# Fitting two helices to a cyclophilin-like surface

How does a pair of helices cover an oily patch without stranding the polar groups around it? Our target, a cyclophilin TM1367-like domain-containing protein from Chloroflexota, offers tryptophans, a tyrosine and a valine, bordered by hydroxyls, backbone groups and a glutamate. Burying the nonpolar surface is favorable, but any polar group buried with it needs a partner to replace water.

Target sequence: MTRIIIISSDSIQLEAELNDTATADAIWNTLPYEARGSTWGDELYFAIPEELNLDLENGQDVVEIGDLGYWPVGNAFCIFFGSTPASTDERPRPASPVTVVGKVLGDATRLREVRAGVLVYVNKKV

Starting minibinder, 65 residues: QPSPRTRALARELRILREMLERMISRGSSSEDIEEMEELISTVERRLDLAMERERQRRRRRRRRQ

Predicted starting complex, target first:
């Protein structure tokens, strides 16, 4: 079963597909919610309103543009759309390992228009 | 004993400090280093708050006993 979520803010809306990790299952079951987004280079992240308390599931310290991540440190949902302060090349590098939970469908670099402090909505696509 | 969340934050804080050391060693820009330092400070504040909340809960339980 394909699970599509909608990630939206003021003027931007992206669709993403969750993968079949147990972490992605847990995230799916928290939707819908809204949260204040933070940026860290070309990464948008925000706290999940419900504490998941999950350990890493095949944790990654380098990811791809468009990847969705779960960052245990912040109990955060992350969207990577380019290099971060930790990057050594064009690939996104989280500050510490994340579980990859899915991928943006389409062009994740549209998130460069989003500013820190923006209200972000995460919903299931029905 | 600290909660699982507090232990996780402490463990992750050590990992973040190791990343900062790598960034410094490889000559990352001052802007990138400052952003990492700010992230670490945020996590430090969250850990401090978690530990204070746990100390307050323990004091309250002891008074009731």
């Amino acid at each position: 079963m394909t699970r599509i979520i909608i990630i939206s803010s003021d003027s931007i809306q992206l669709e993403a597909e969750l993968n079949d990790t147990a972490t992605a299952d847990a995230i799916w079951n928290t939707l819908p919610y809204e949260a204040r987004g933070s940026t860290w280079g070309d990464e948008l992240y925000f706290a999940i309103p419900e504490e998941l308390n999950l350990d890493l599931e095949n944790g990654q310290d380098v990811v791809e543009i468009g990847d969705l991540g779960y960052w245990p440190v912040g109990n955060a949902f992350c969207i990577f759309f380019g290099s971060t302060p930790a990057s050594t090349d064009e690939r996104p590098r989280p500050a510490s390992p994340v579980t990859v939970v899915g991928k943006v469908l389409g062009d994740a670099t549209r998130l460069r228009e989003v500013r820190a402090g923006v209200l972000v909505y995460v919903n299931k696509k029905v | 004993q600290p909660s699982p969340r507090t232990r996780a934050l402490a463990r992750e804080l050590r990992i973040l400090r190791e990343m900062l050391e790598r960034m410094i060693s490889r000559g990352s820009s001052s802007e990138d280093i400052e952003e990492m330092e700010e992230l670490i400070s945020t996590v430090e504040r969250r850990l401090d708050l978690a530990m204070e909340r746990e100390r307050q809960r323990r004091r309250r339980r002891r008074r009731r006993q």

All structures and outcomes here are computed, and none has been tested at the bench. Each trial makes swaps in the binder and is judged against the template, the best design up to that point.

## The central patch

Problem 1. Would you call E12->T/L16->P/L39->I a gain or a loss for binding?

Solution. Seemingly a gain, by prediction, and it becomes the template. On helix 1, T12 stays against target V73 but lacks the glutamate's hydrogen bond to target S96. P16 trades target A95 for V73, while binder I15 reaches target S96 and P97. On helix 2, I39 still meets target W40 and W71. Proline usually strains a helix and binder R5 loses its salt bridge to target E51, so the gain has no obvious explanation.

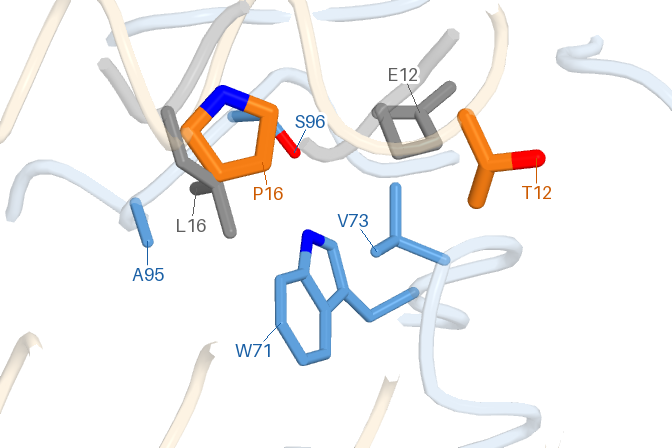
Binder swaps L16->P/E12->T near target W71, V73, A95 and S96, with old side chains gray, new ones orange and target residues blue. The close-ups each come from a single predicted structure, whose polar contacts are dashed; the text counts only contacts that most of the models share.

Problem 2. Is I15->Y/M23->Q/M36->T harmful or helpful?

Solution. Helpful, the prediction says, and the template takes all three. The binder shifts: position 15 leaves target S96 and P97 for A86, and Q23 only grazes target P85. T36 hydrogen-bonds to target W40, where methionine simply rested, and binder E35 gains a hydrogen bond to target T39. Better polar pairing may contribute, though no swap can be singled out.

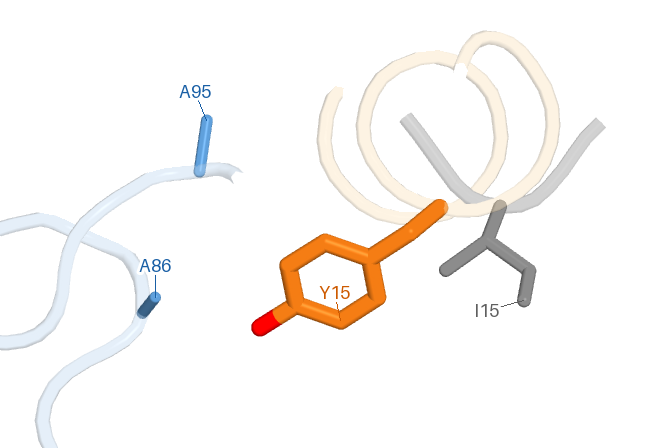
Binder swap I15->Y near target A86 and A95, with the old binder laid onto the new pose.

Problem 3. How is binding affected by L9->I/E35->Q?

Solution. Very negatively, as modelled, so the template stands. I9 loosens its contact with target V73, binder I39 loses target A95, and binder R46 loses target N75. Q35 keeps the glutamate's hydrogen bonds to target T39 and the G41 backbone. These modest changes hardly explain so large a drop.

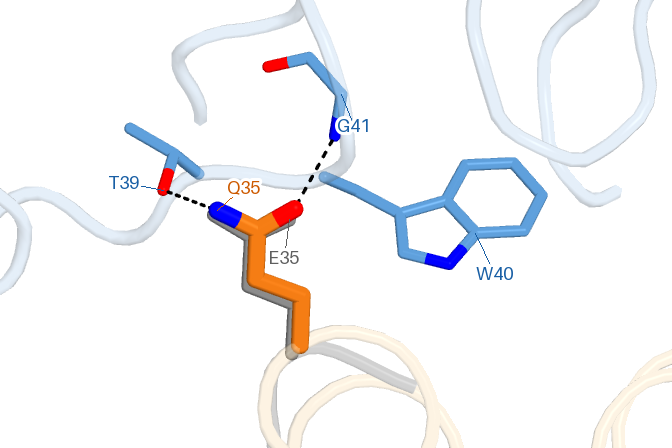
Binder swap E35->Q near target T39, W40 and G41.

Problem 4. Could R5->K/I39->L cost the binder some of its grip?

Solution. No, the predicted grip tightens, and both swaps enter the template. K5 brushes target N53 as arginine did, and L39 meets the same target W40, Y45, W71 and A95 as isoleucine. The contacts offer no reason, though leucine's greater comfort in a helix might matter.

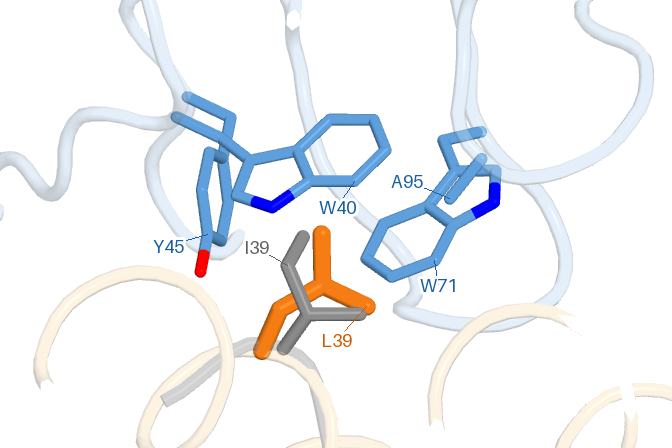
Binder swap I39->L near target W40, Y45, W71 and A95.

## The polar rim and the helix 1 face

Problem 5. A quick check on E35->Q/E38->S/R46->Y: gain, loss or wash?

Solution. A large predicted loss, and the template is unchanged. Binder R46, on helix 2, forms a salt bridge with target E51 and a hydrogen bond to the target V73 backbone. Tyrosine makes neither, though it bonds to target N53 and binder R53 picks up E51. Q35 keeps its contacts and S38 remains marginal. Losing the arginine is a plausible cause, but E35->Q has now appeared in two large losses.

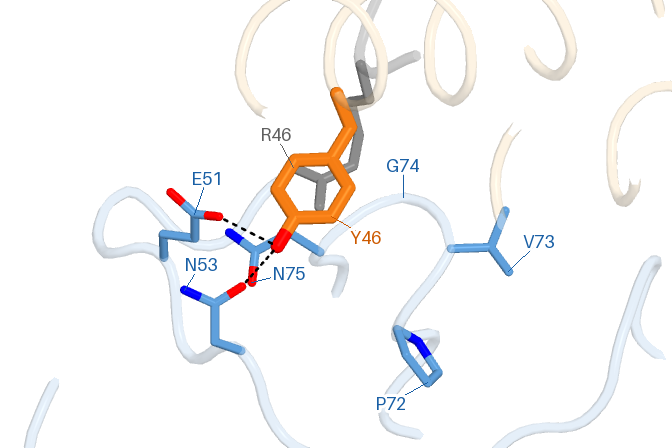
Binder swap R46->Y near target E51, N53, V73 and N75.

Problem 6. Does L9->F/Y15->F/R46->A weaken the interaction?

Solution. Yes, it is predicted to, so we keep the template. F9 still meets target V73 and F15 adds target A95, while binder M19 loses target P85. Alanine at 46 is too short to reach target E51 and has no side-chain donor for the backbone. Binder R53 again bridges to E51, which suggests that this pairing alone cannot replace what R46 does.

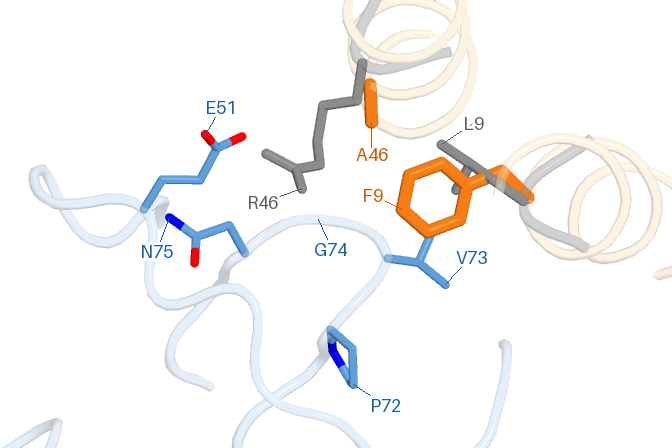
Binder swaps R46->A/L9->F near target E51, P72, V73 and N75.

Problem 7. In your view, is T12->A/Q23->M/T36->Q a gain or a loss?

Solution. A loss, going by the prediction, and it is set aside. A12 still touches target V73, and Q36 keeps the hydrogen bond to target W40. M23 lets go of a faint contact with target P85, and binder Y15 loses target A86. Thinner coverage of that loop may be the cost, although polar contacts appear elsewhere.

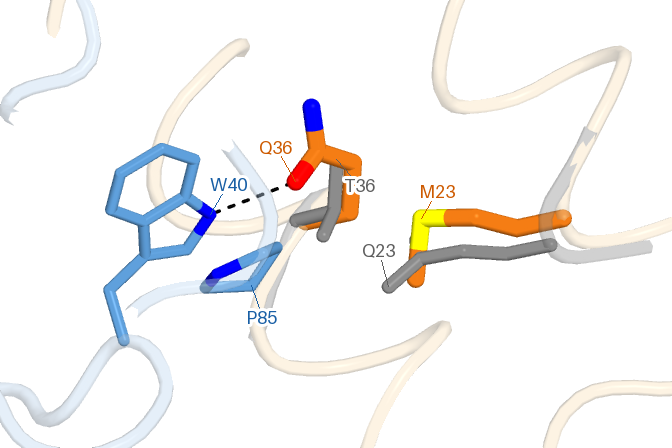
Binder swaps T36->Q/Q23->M near target W40 and P85.

Problem 8. Harmful or helpful: L9->I/P16->L/E18->A?

Solution. Helpful, as computed, and this becomes the template. P16 had drifted off the target, whereas L16 reaches target W40 and A95 and restores a backbone NH to the helix. I9 holds target V73, and position 18 stays clear of the interface. Binder T12 gains a hydrogen bond to target S96, and binder Y15 reaches target A95. Helix 1 probably seats better. Notice that L9->I also belonged to a large loss, so a swap must be read with its companions.

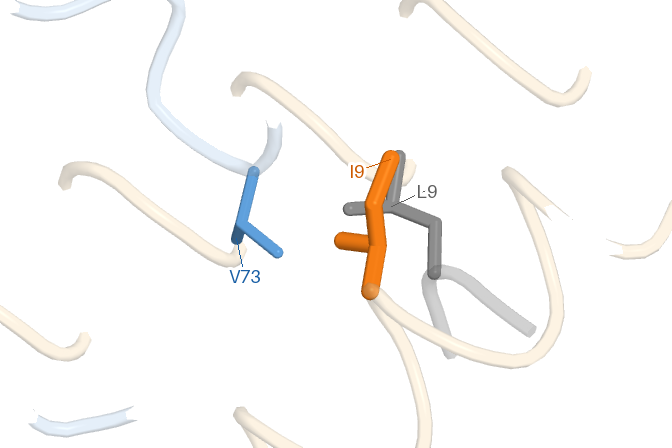
Binder swap L9->I beside target V73.

Problem 9. What does T12->E/M19->S/R46->Q do to binding?

Solution. It lowers predicted binding sharply, and the template stays. E12 lacks threonine's hydrogen bond to target S96. Little S19 abandons target W40, P85 and A86, which methionine spanned. Neutral Q46 loses the salt bridge to target E51 and the hydrogen bonds to the target P72 and V73 backbone. Binder I9 and L16 also shed contacts. With both helices losing support, the blame cannot be divided.

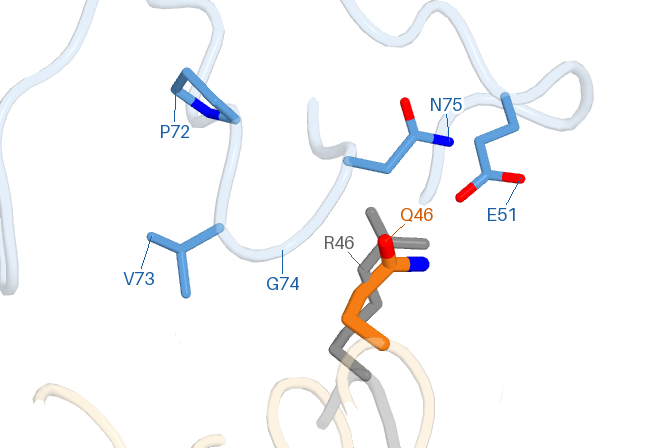
Binder swap R46->Q near target E51, P72, V73 and N75.

## The margins of the interface

Problem 10. Might K5->E/T42->I loosen the binder's hold?

Solution. No, the modelled hold stays about as before, and so does the template. E5 puts a negative charge near target E51, while I42 turns a glancing touch on target Y45 into real contact. Repulsion and burial may cancel, or both may be minor.

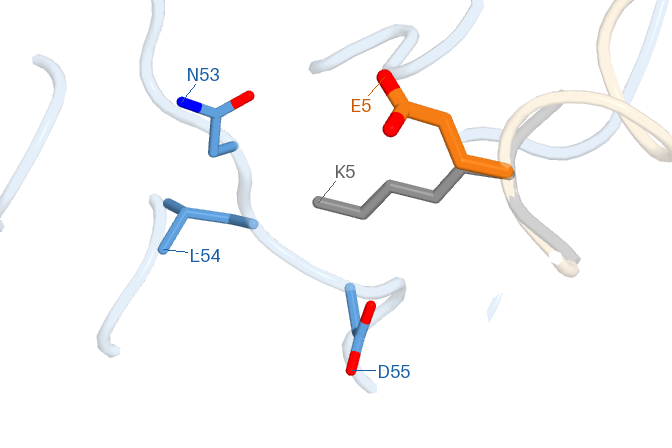
Binder swap K5->E near target N53, L54 and D55.

Problem 11. Gain, loss or wash for Y15->M/T36->N/L39->M?

Solution. A predicted wash, leaving the template in place. M15 keeps target A95 but drops A86, and binder L16 loses A95. N36 preserves the hydrogen bond to target W40, and flexible M39 meets target W40, Y45 and W71 as leucine does. Conserving the chemistry at 36 and 39 seems sufficient here.

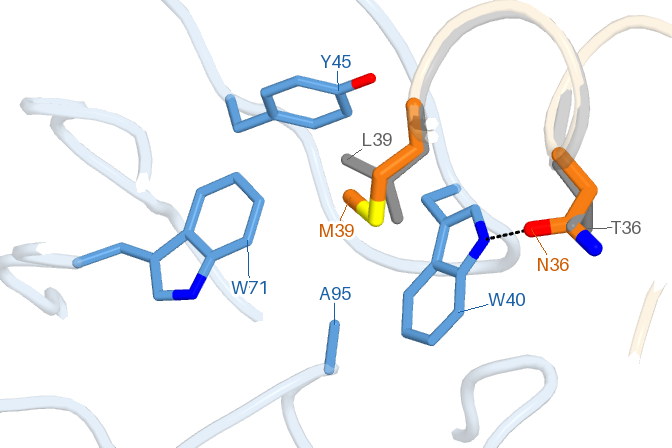
Binder swaps L39->M/T36->N near target W40, Y45, W71 and A95.

Problem 12. Does R45->Y/Q56->E/R62->A weaken the interaction?

Solution. No, the computed interaction is essentially unaffected, and the template remains. None of these helix 2 positions has a lasting contact with the target before or after, which probably explains why a sizable change in charge matters so little.

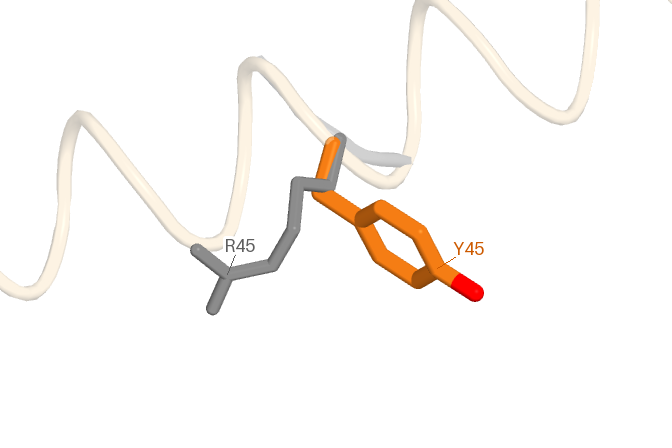
Binder swap R45->Y, with no target residue close enough to draw.

## The aromatic cluster and its flanks

Problem 13. Would you judge K5->R/E35->P/L39->Y a gain or a loss?

Solution. Seemingly a loss, as modelled, so it is not kept. R5 gains a salt bridge to target D55, and Y39 adds target A95 and a hydrogen bond to target E43. P35, however, loses the hydrogen bonds to target T39 and G41 and may distort helix 2. The larger ring at 39 could also fit awkwardly. New contacts do not guarantee a better design.

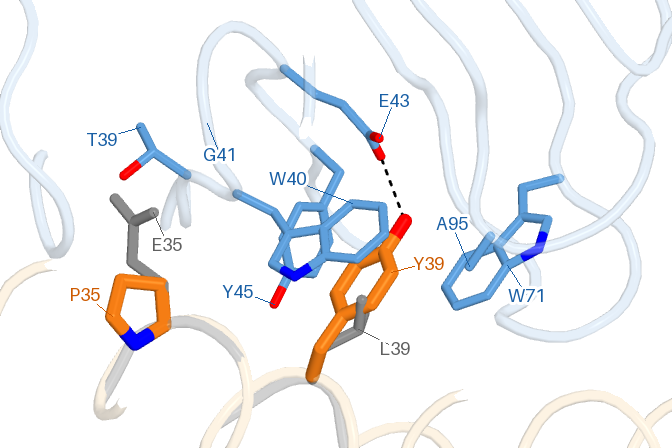
Binder swaps L39->Y/E35->P near target T39, W40, G41, E43 and Y45.

Problem 14. Is Y15->W/L39->Q/V43->T harmful or helpful?

Solution. Very harmful, by prediction, and the template holds. W15 adds target W40. Q39 still lies against target W40, Y45 and W71, but brings a polar amide there. T43, shaped like valine but bearing a hydroxyl, loses target W71. Binder E38 and R46 also lose hydrogen bonds to target S38 and P72, respectively. Burying polar groups against the aromatic rings is a likely cost.

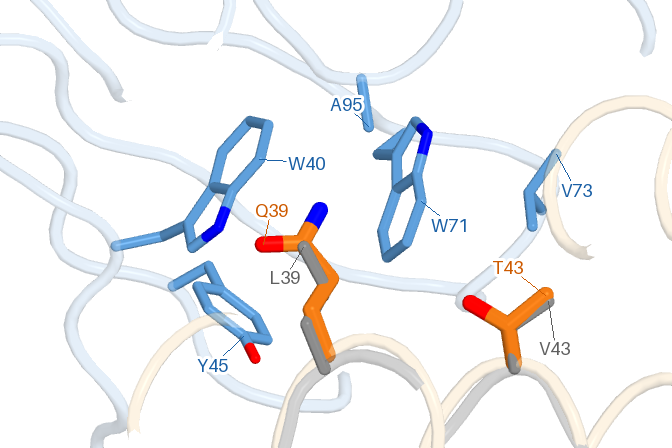
Binder swaps L39->Q/V43->T near target W40, Y45, W71 and V73.

Problem 15. How does binding respond to K5->Y/I9->Y/Q23->Y?

Solution. Very negatively, in the prediction, so the template is retained. Y5 hydrogen-bonds to target D55, Y9 keeps target V73, and Y23 settles against target P85. The contacts look fuller and do not account for the drop. Perhaps the bulky rings hinder the seating of helix 1.

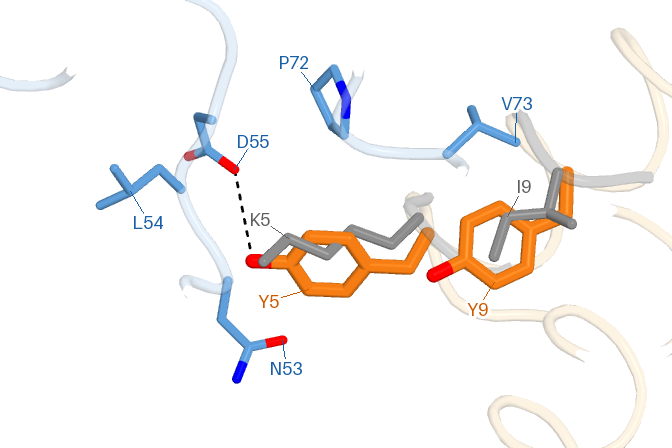
Binder swaps K5->Y/I9->Y near target N53, D55, P72 and V73.

Problem 16. Could T36->I/V43->R/R53->L cost the binder any grip?

Solution. Yes, the predicted grip loosens greatly, and the template stays. The variant cannot be placed reliably, so we reason from the old contacts. Isoleucine cannot supply T36's hydrogen bond to target W40, and arginine would force a long, charged chain into V43's nonpolar spot against target W71 and V73. Binder R53 only skimmed target E51, making it a weaker suspect.

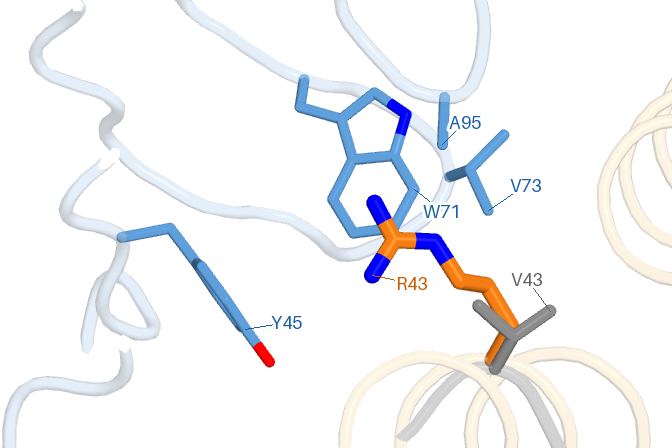
Binder swap V43->R near target Y45, W71, V73 and A95, with the variant laid onto the earlier design's pose.

Problem 17. A quick check on K5->I/E35->R/R53->D: gain, loss or wash?

Solution. A wash, as computed, and the template is unchanged. I5 finds target P72, and D53 has no lasting partner. R35 gives up target T39, W40 and G41 and rests against target A116. Unless the other swaps compensate, neither the negative charge nor the hydrogen bonds of binder E35 are essential, which cautions us against blaming their removal for earlier losses.

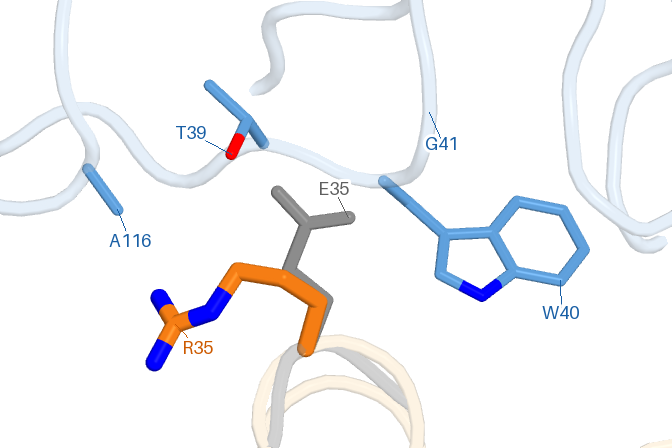
Binder swap E35->R near target T39, W40, G41 and A116.

Problem 18. Is the interaction weakened by A8->V/L16->V/V43->L?

Solution. No, it is predicted to be about the same, and we keep the template. V8 grazes target V73 as alanine did, the shorter V16 loses target W40, and L43 keeps target W71 but not V73. Binder T12 and E38 lose their hydrogen bonds to target S96 and S38. The contacts thin without evident cost, perhaps because the center stays nonpolar.

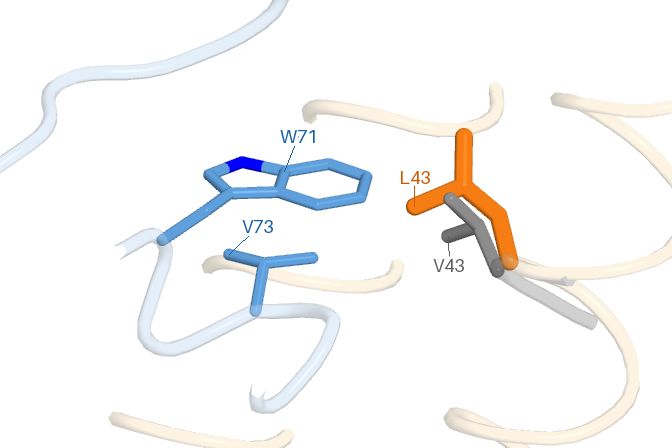
Binder swap V43->L near target W71 and V73.

## What this surface asks of a binder

The best design is the template from trial 8, predicted to bind far better than the start, with a confidently modelled interface. Its net swaps are R5->K/L9->I/E12->T/I15->Y/E18->A/M23->Q/M36->T.

Final sequence: QPSPKTRAIARTLRYLRAMLERQISRGSSSEDIEETEELISTVERRLDLAMERERQRRRRRRRRQ

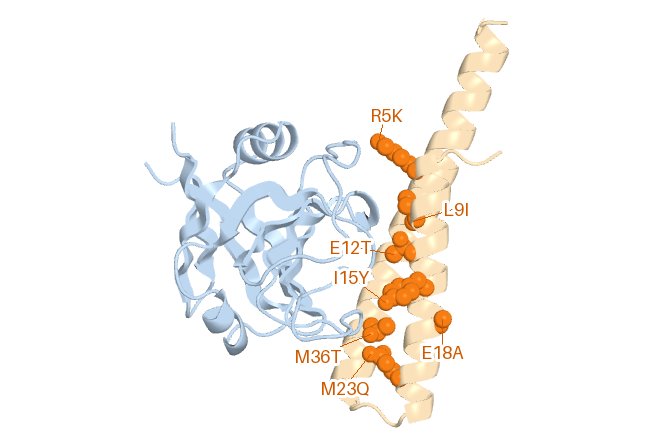
The final complex, with the target pale blue, the binder pale orange and side chains that differ from the start as orange spheres.

Since swaps always came in groups, these preferences are inferences. On helix 2, the predictions favor nonpolar, nonaromatic side chains at the center: leucine or methionine at 39 against target W40, Y45 and W71, and valine or leucine at 43 against target W71. They favor a small polar residue at 36, threonine or asparagine, to hydrogen-bond to target W40. They also favor arginine at 46, which reaches both target E51 and the P72 and V73 backbone. Every variant without it fares worse.

On helix 1, the predictions favor isoleucine at 9 against target V73 and threonine at 12 beside target S96. Tyrosine or methionine at 15, leucine or valine at 16 and methionine at 19 cover the stretch across target A95, W40, P85 and A86. Glutamate suits binder position 35, though arginine is tolerated, and binder positions 45, 56 and 62 appear permissive.

The predictions argue against polar or charged groups at binder positions 39 and 43, serine at 19, proline or glutamine at 35, and bulky rings added along helix 1 simply to make more contact.